# Mutating a minibinder against a UbiC transcription regulator-associated protein

The target was a UbiC transcription regulator-associated protein, or one domain of it, from Bacilli.

Target sequence: MLNSSFWDKEDSKFRLNNYNGLSQDFKNDDRKLTSQIIQFAVEFPEAEIAERLQVEVTAPVYKIIRLRLLDEKPYVLEHTYMPCDLVPGLDESILLQSIYAYLWDELNLKFAGSYRHITAEKPDEYDQNYLACQETDPILQVEQVVYLETGRPIEYSRSRNRFDTRGYSLLDVKNI

Starting binder: SEEEKEAKELAEELKRAIEKLEEKMKKSGNKSGEERYIKLGKEVIEKYPGNIKKLESVLDVMLRFL

Folding the sequences together gives this model.
């Protein structure tokens, strides 16, 4: 059994959650999570995005960039792509609250699991501008694909994290 | 050609779907989500009026909102 989650360096506690979304992770935290929408578009995807979402390049997708803030300080920069046909009615109010709550509660979608690929990266212009990091600071990137029970990917995302904000933890438990 | 005829019919359907979605936006006051579909739909009609797959895909999404 494989469990993993981001580890918040300010909290120092491991939080082993599977694909719960940041809003759910901070629901009972006394620090306040807010969001800034940097980009919200509907477009035809580039080939790489289409491949990750298993859609044709002629199928429209949402392109979303959000800065997540914790007590008004930059916390994580999220690049999110979703097939439009799976997520009707997405708007700015949903982006500012919780996309996953919308998917679960309004659309009644059920997740089957996720794929994650974790890398150390150099900051790009978005990271330097919105995460207030320096060019020489490392970035922890988590690429993620979230799958519905139907087998369709509903989300491809890249979370960009400052080196001093979050880490990533993995608990690998052997079954008998 | 039959492909040109199909693309023209899809483009007209898309124009009608855009008009309906614009009317829905005026009544509901929702400008952010639906506006983005309208923008893409108008782009397809202007720049890709012969692309059946793009026309169908955008039309299919818009019809889910109507």

All structures and binding outcomes described here were predicted by computer, not measured.

## The helix 2 face and its neighbours

The first candidate combined Y37→I, L40→W, V61→M and F65→T. In the parent, the best design so far, Y37 hydrogen-bonded to target Y62 and touched V42 and C84. Binder L40 lay against target V42, E43 and F44, V61 against target P60, C84 and D85, and F65 against target P88.

The result was a large predicted loss. W40 added target P60, but I37 and T65 made no lasting contact, M61 kept only P60, and binder R64 left target D85. The thinner coverage probably hurt, though no single mutation could be blamed.

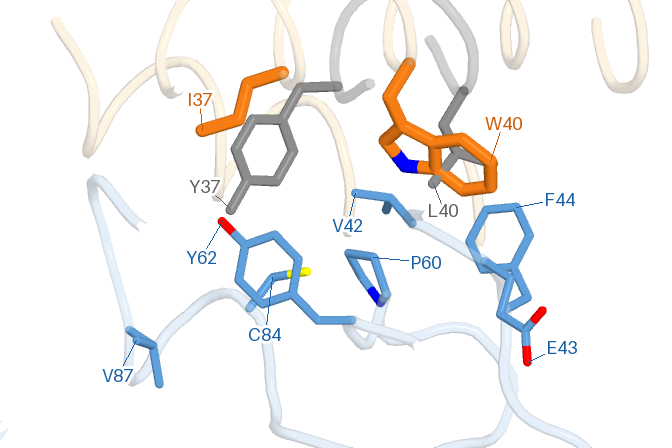
L40→W and Y37→I near target V42, F44, P60 and Y62, with old side chains gray, new ones orange and target residues blue. Here and below, any dashes link polar atoms that lie close in one sampled model; some don't hold up in repeat predictions, and the text doesn't count them.

R36→L came next, with L40→K. R36 had hydrogen-bonded to the backbone of target F40 and formed a salt bridge with E92, while L40 covered target V42 to F44. This candidate ranked far lower and could not be placed reliably. A charge on that largely nonpolar patch was a plausible cause.

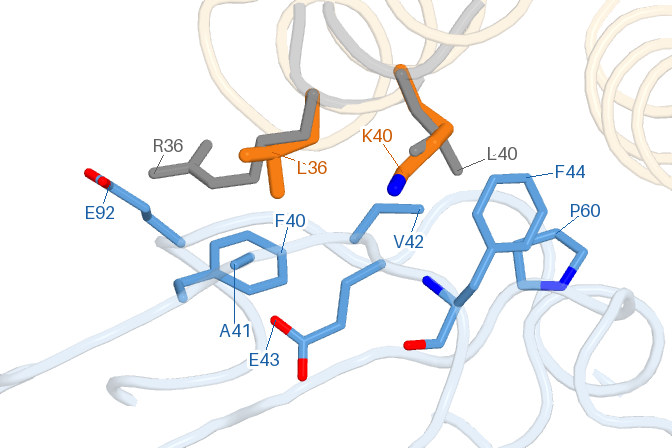
R36→L and L40→K overlaid on the parent's pose, near target F40, V42, F44 and E92.

Y37→D and V44→A replaced the binder's partners for target Y62 and F44, respectively. Predicted binding fell sharply, leaving no trustworthy pose. Both mutations removed nonpolar surface, and aspartate may have been costly to bury beside target V42.

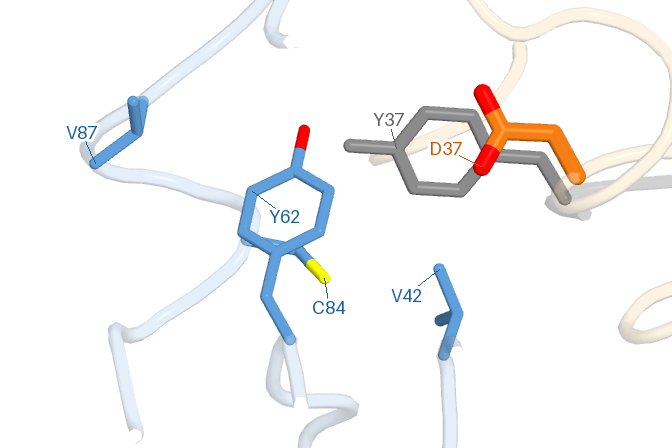
Y37→D beside target V42, Y62 and C84.

Binder S32 hydrogen-bonded to the backbone of target E92, and K54 rested on target F44 and T58. With S32→Q and K54→T, the candidate was predicted to bind far worse, and its position was uncertain. Glutamine may have been too long, or threonine too short.

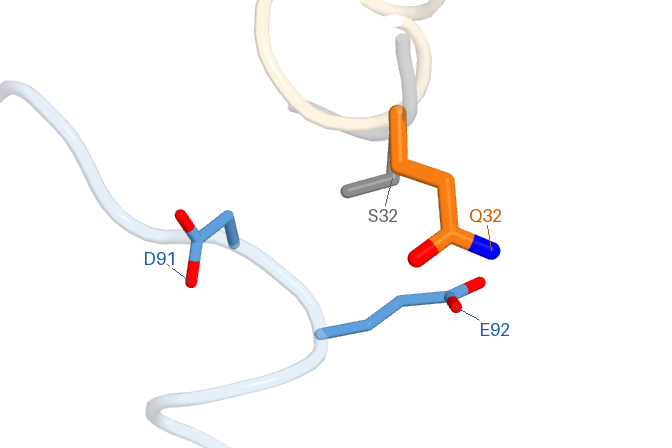
S32→Q overlaid on the parent's pose, beside target D91 and E92.

V44→M and K54→N altered two residues that both touched target F44. The pair ranked far lower, with no dependable binding arrangement. A longer side chain at one position and a shorter one at the other may have spoiled the fit around the ring.

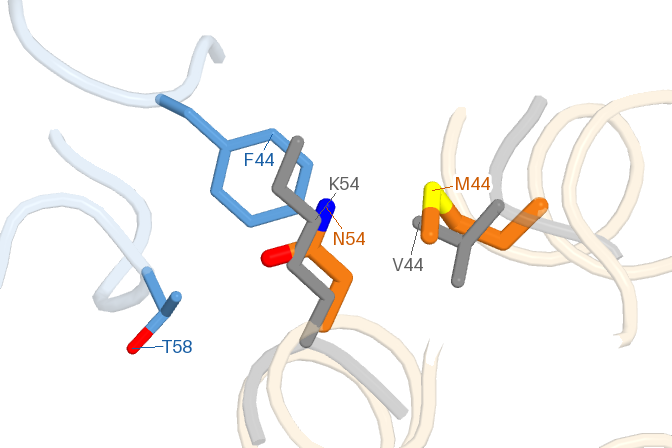
K54→N and V44→M near target F44 and T58.

G33→A added a methyl group where the binder only grazed target F40, L90 and D91. The ranking stayed about level, and the parent was kept. A33 touched target L90 and formed a backbone hydrogen bond with it, while S32 stopped leaning on target E92. There seemed to be room for alanine, but little benefit.

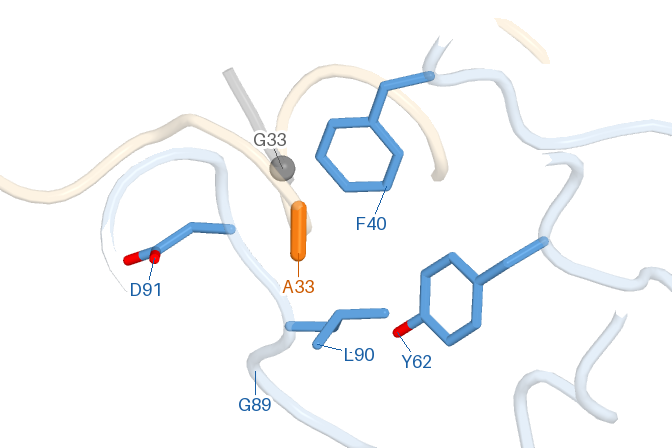
G33→A near target F40, L90 and D91.

L40→K was then tested alone, replacing the leucine over target V42, E43 and F44. A large predicted loss followed, with no convincing pose. This mutation was therefore enough to disrupt the modelled interface, probably because lysine's charge would lose water against valine and phenylalanine.

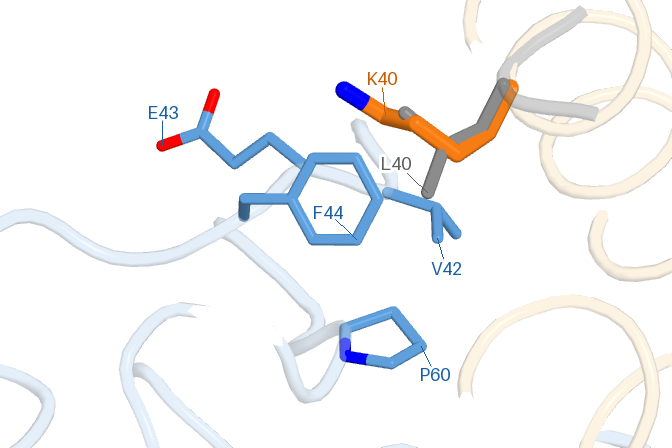
L40→K overlaid on the parent's pose, near target V42, E43, F44 and P60.

## Helix 3 and the loop before it

M62→T changed a helix 3 residue with no regular target contact. It ranked higher and became the parent. T62 made no steady contact either, while S32 lost its packing on target E92 and R64 its hydrogen bond to the backbone of target D85. The contacts did not explain the gain.

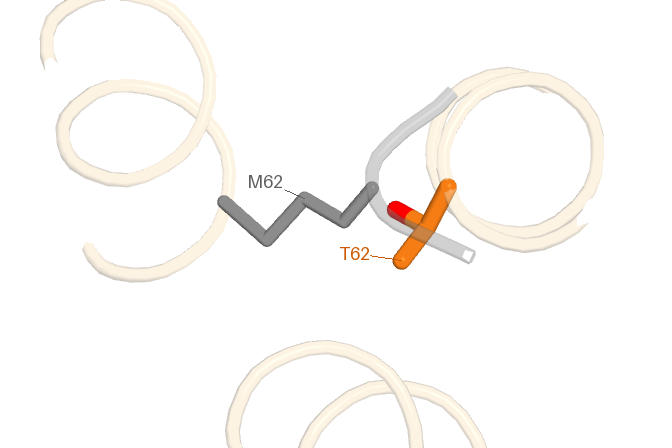
M62→T, with no target residue close enough to draw.

Y48→F removed the hydroxyl from a binder loop residue that also lacked a steady target partner. The candidate was predicted to bind worse. F48 found no partner, and R64 actually regained its bond to target D85, so the interface offered no clear reason.

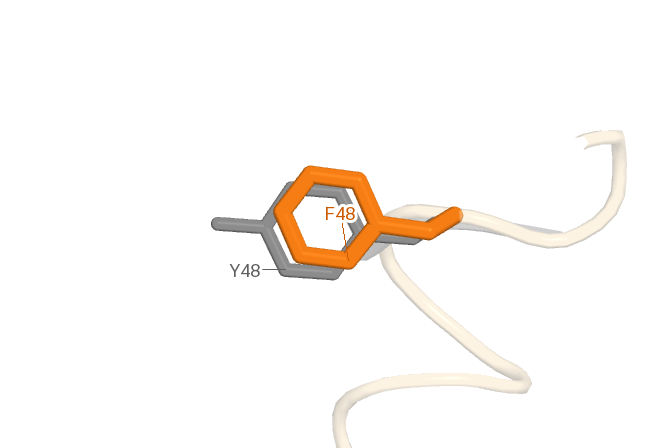
Y48→F, with no target residue near enough to show.

K53→W and V58→E replaced residues touching target T58 and F44, respectively. This candidate ranked far lower and had no reliable placement. A carboxylate against the phenylalanine ring was a likely problem, though tryptophan's bulk could also have contributed.

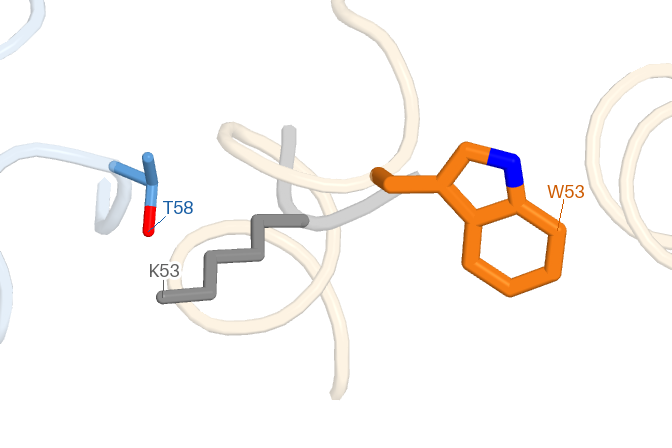
K53→W overlaid on the parent's pose, beside target T58.

## The edges of the interface

R36→E was paired with S57→N. R36 still bonded to target F40 and E92, and S57 made a hydrogen bond to the backbone of target T58. Together they gave a predicted gain and were carried forward.

E36 lost arginine's bonds but lay against target A41 and V42. N57 kept the backbone bond, added hydrogen bonds to target E56 and T58, and touched A59. Binder K31 and S32 also gained contacts with target D91. These additions may have outweighed the lost salt bridge, although neither mutation was tested alone.

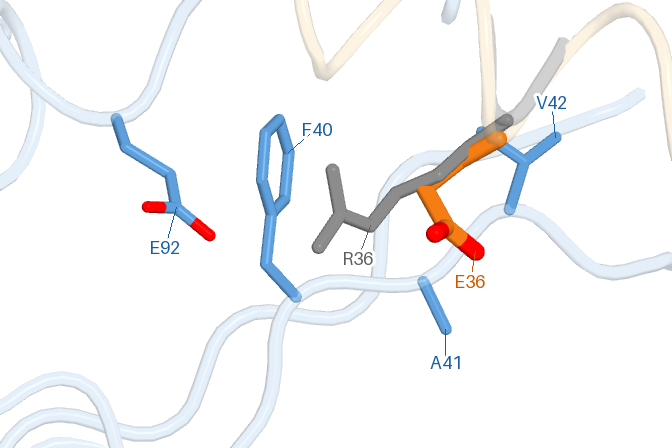
R36→E near target F40, A41, V42 and E92.

The next candidate carried G33→A, Y37→F, N57→G and F65→L. In the parent, G33 shared a backbone hydrogen bond with target L90, and Y37 touched target V42 and P60. N57 bonded to target E56 and T58, while F65 covered target C84 and P88.

The predicted loss was large. A33 and F37 preserved their positions' contacts, but G57 only brushed the target, L65 lost C84, and K31 and S32 gave up contacts with target D91. Glycine was a reasonable suspect, since it has no side chain for bonding and tends to destabilize helices.

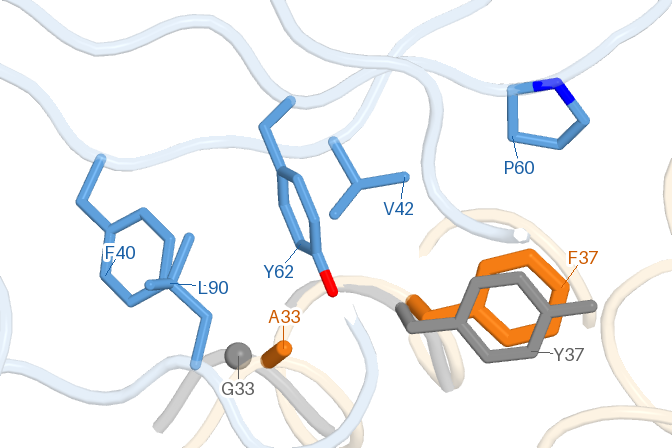
G33→A and Y37→F near target V42, P60, Y62 and L90.

S32→M replaced a serine that now touched target F40 and hydrogen-bonded to D91 and the backbone of E92. On its own, it ranked far lower and left the pose unresolved. Like the earlier glutamine, methionine was probably too large, and it lacked serine's hydroxyl.

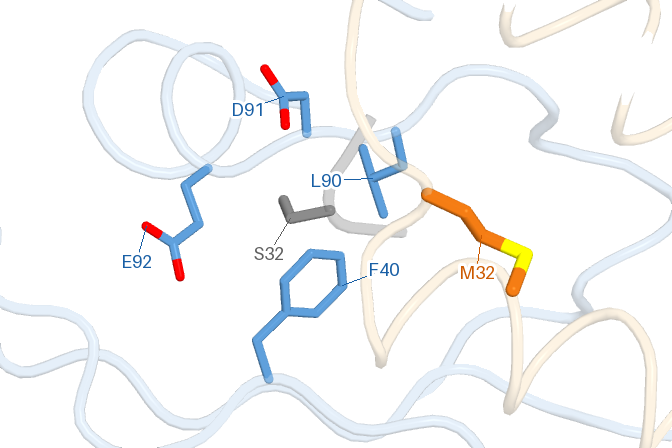
S32→M overlaid on the parent's pose, near target F40, D91 and E92.

R64→M removed a positive charge lying against target D85. Predicted binding worsened. M64 touched both D85 and P88 on the target, but contacts shifted along helix 2, where Y37 and L40 lost target P60. Arginine may have better suited its acidic neighbour, even without a steady salt bridge.

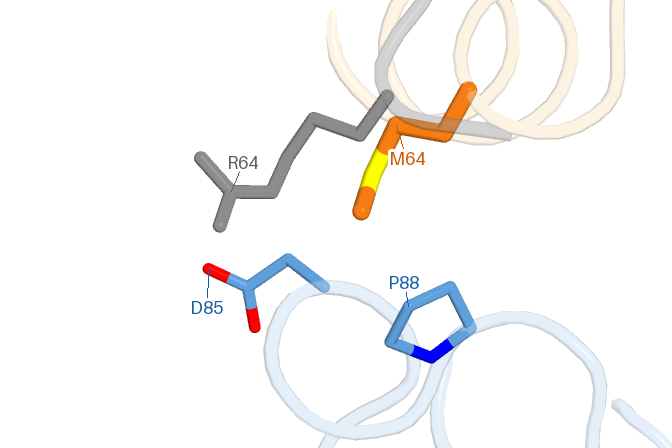
R64→M beside target D85 and P88.

S32→K, G33→M, E36→D and L40→R rewrote much of helix 2. The original residues had met the target at D91 and E92, at L90, at A41 and V42, and at V42 to F44 and P60, respectively. The candidate ranked far lower.

The binder moved to another surface, where K32 formed a salt bridge with target D137 and D36 one with target R162, each also near a like charge. Bulk at 32 and 33 and charge at 40 probably made the original site unfavorable.

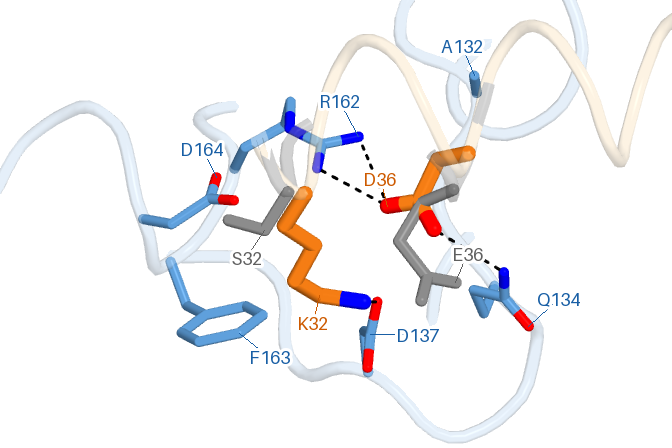
S32→K and E36→D near target D137, R162 and F163, with the old binder overlaid on the new pose.

E34→R reversed a charge that scarcely reached target L90, and L40→Y replaced the leucine on target V42, E43, F44 and P60. The pair was predicted to bind far worse, without a credible pose. Tyrosine may have fitted poorly in leucine's space, but the charge reversal could not be excluded.

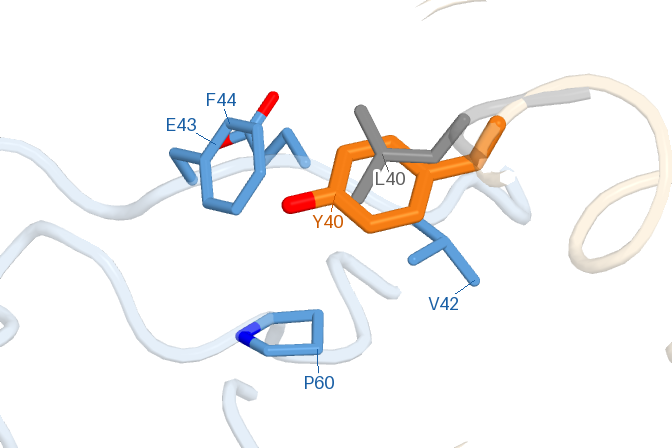
L40→Y overlaid on the parent's pose, near target V42, F44 and P60.

Another candidate joined Y37→I, V44→T, K53→D and F65→R. Y37 had touched target V42 and P60, and V44 target F44. K53 had lain on target T58 and formed a salt bridge with E56, while F65 covered target C84 and P88. This combination ranked higher and replaced the parent.

I37 retained target V42, and T44, shaped much like valine, retained F44. D53 still touched target T58, but both the salt bridge and N57's bond to E56 disappeared. R65 hydrogen-bonded to target Y62 and the backbone of L90, and lay along G89. That polar reach may have helped, though the four mutations were not separated. Y37→I had also appeared in the first candidate, so it did not decide the outcome by itself.

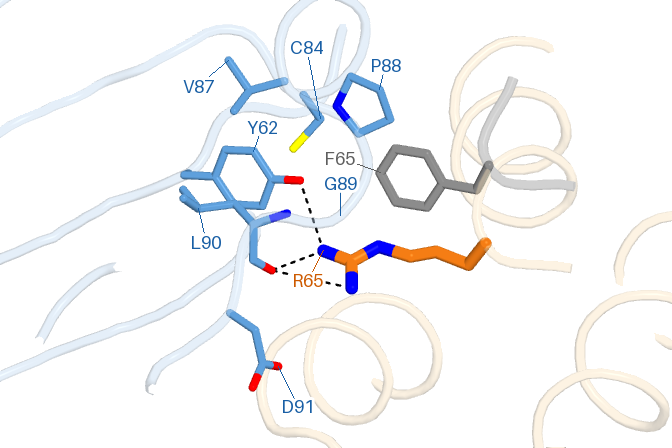
F65→R near target Y62, P88, G89 and L90.

## The whole interface

That candidate was the best overall, ranking far above the start with a confidently predicted interface. It carried R36→E, Y37→I, V44→T, K53→D, S57→N, M62→T and F65→R.

Final binder: SEEEKEAKELAEELKRAIEKLEEKMKKSGNKSGEEEIIKLGKETIEKYPGNIDKLENVLDVTLRRL

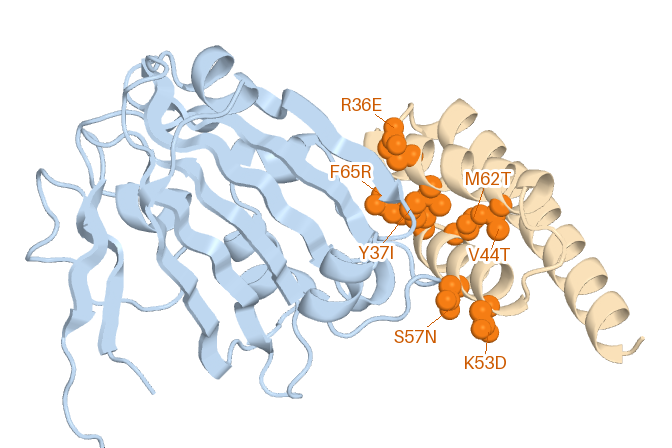
The final complex, with the target pale blue, the binder pale orange and side chains that differ from the start as orange spheres.

The predictions favored a closely fitted, largely nonpolar centre over target V42, F44 and P60. Leucine suited binder position 40, and every candidate replacing it with a charged or aromatic residue ranked far lower. Around it, the best design used isoleucine at 37, threonine at 44, valines at 58 and 61, and Y48 and K54 against target F44.

At the edges, the predictions favored hydrogen bonding: a small serine at 32 for target D91 and E92, with glycine or alanine beside it at 33. Asparagine at 57 for target T58 and arginine at 65 for target Y62 and L90 also featured, though both were supported only in combinations. Arginine was preferred to methionine at 64, whereas the salt bridges at 36 and 53 were dispensable. The main things to avoid were bulk at 32, charge at 40 and, less certainly, acidic residues at 37 or 58.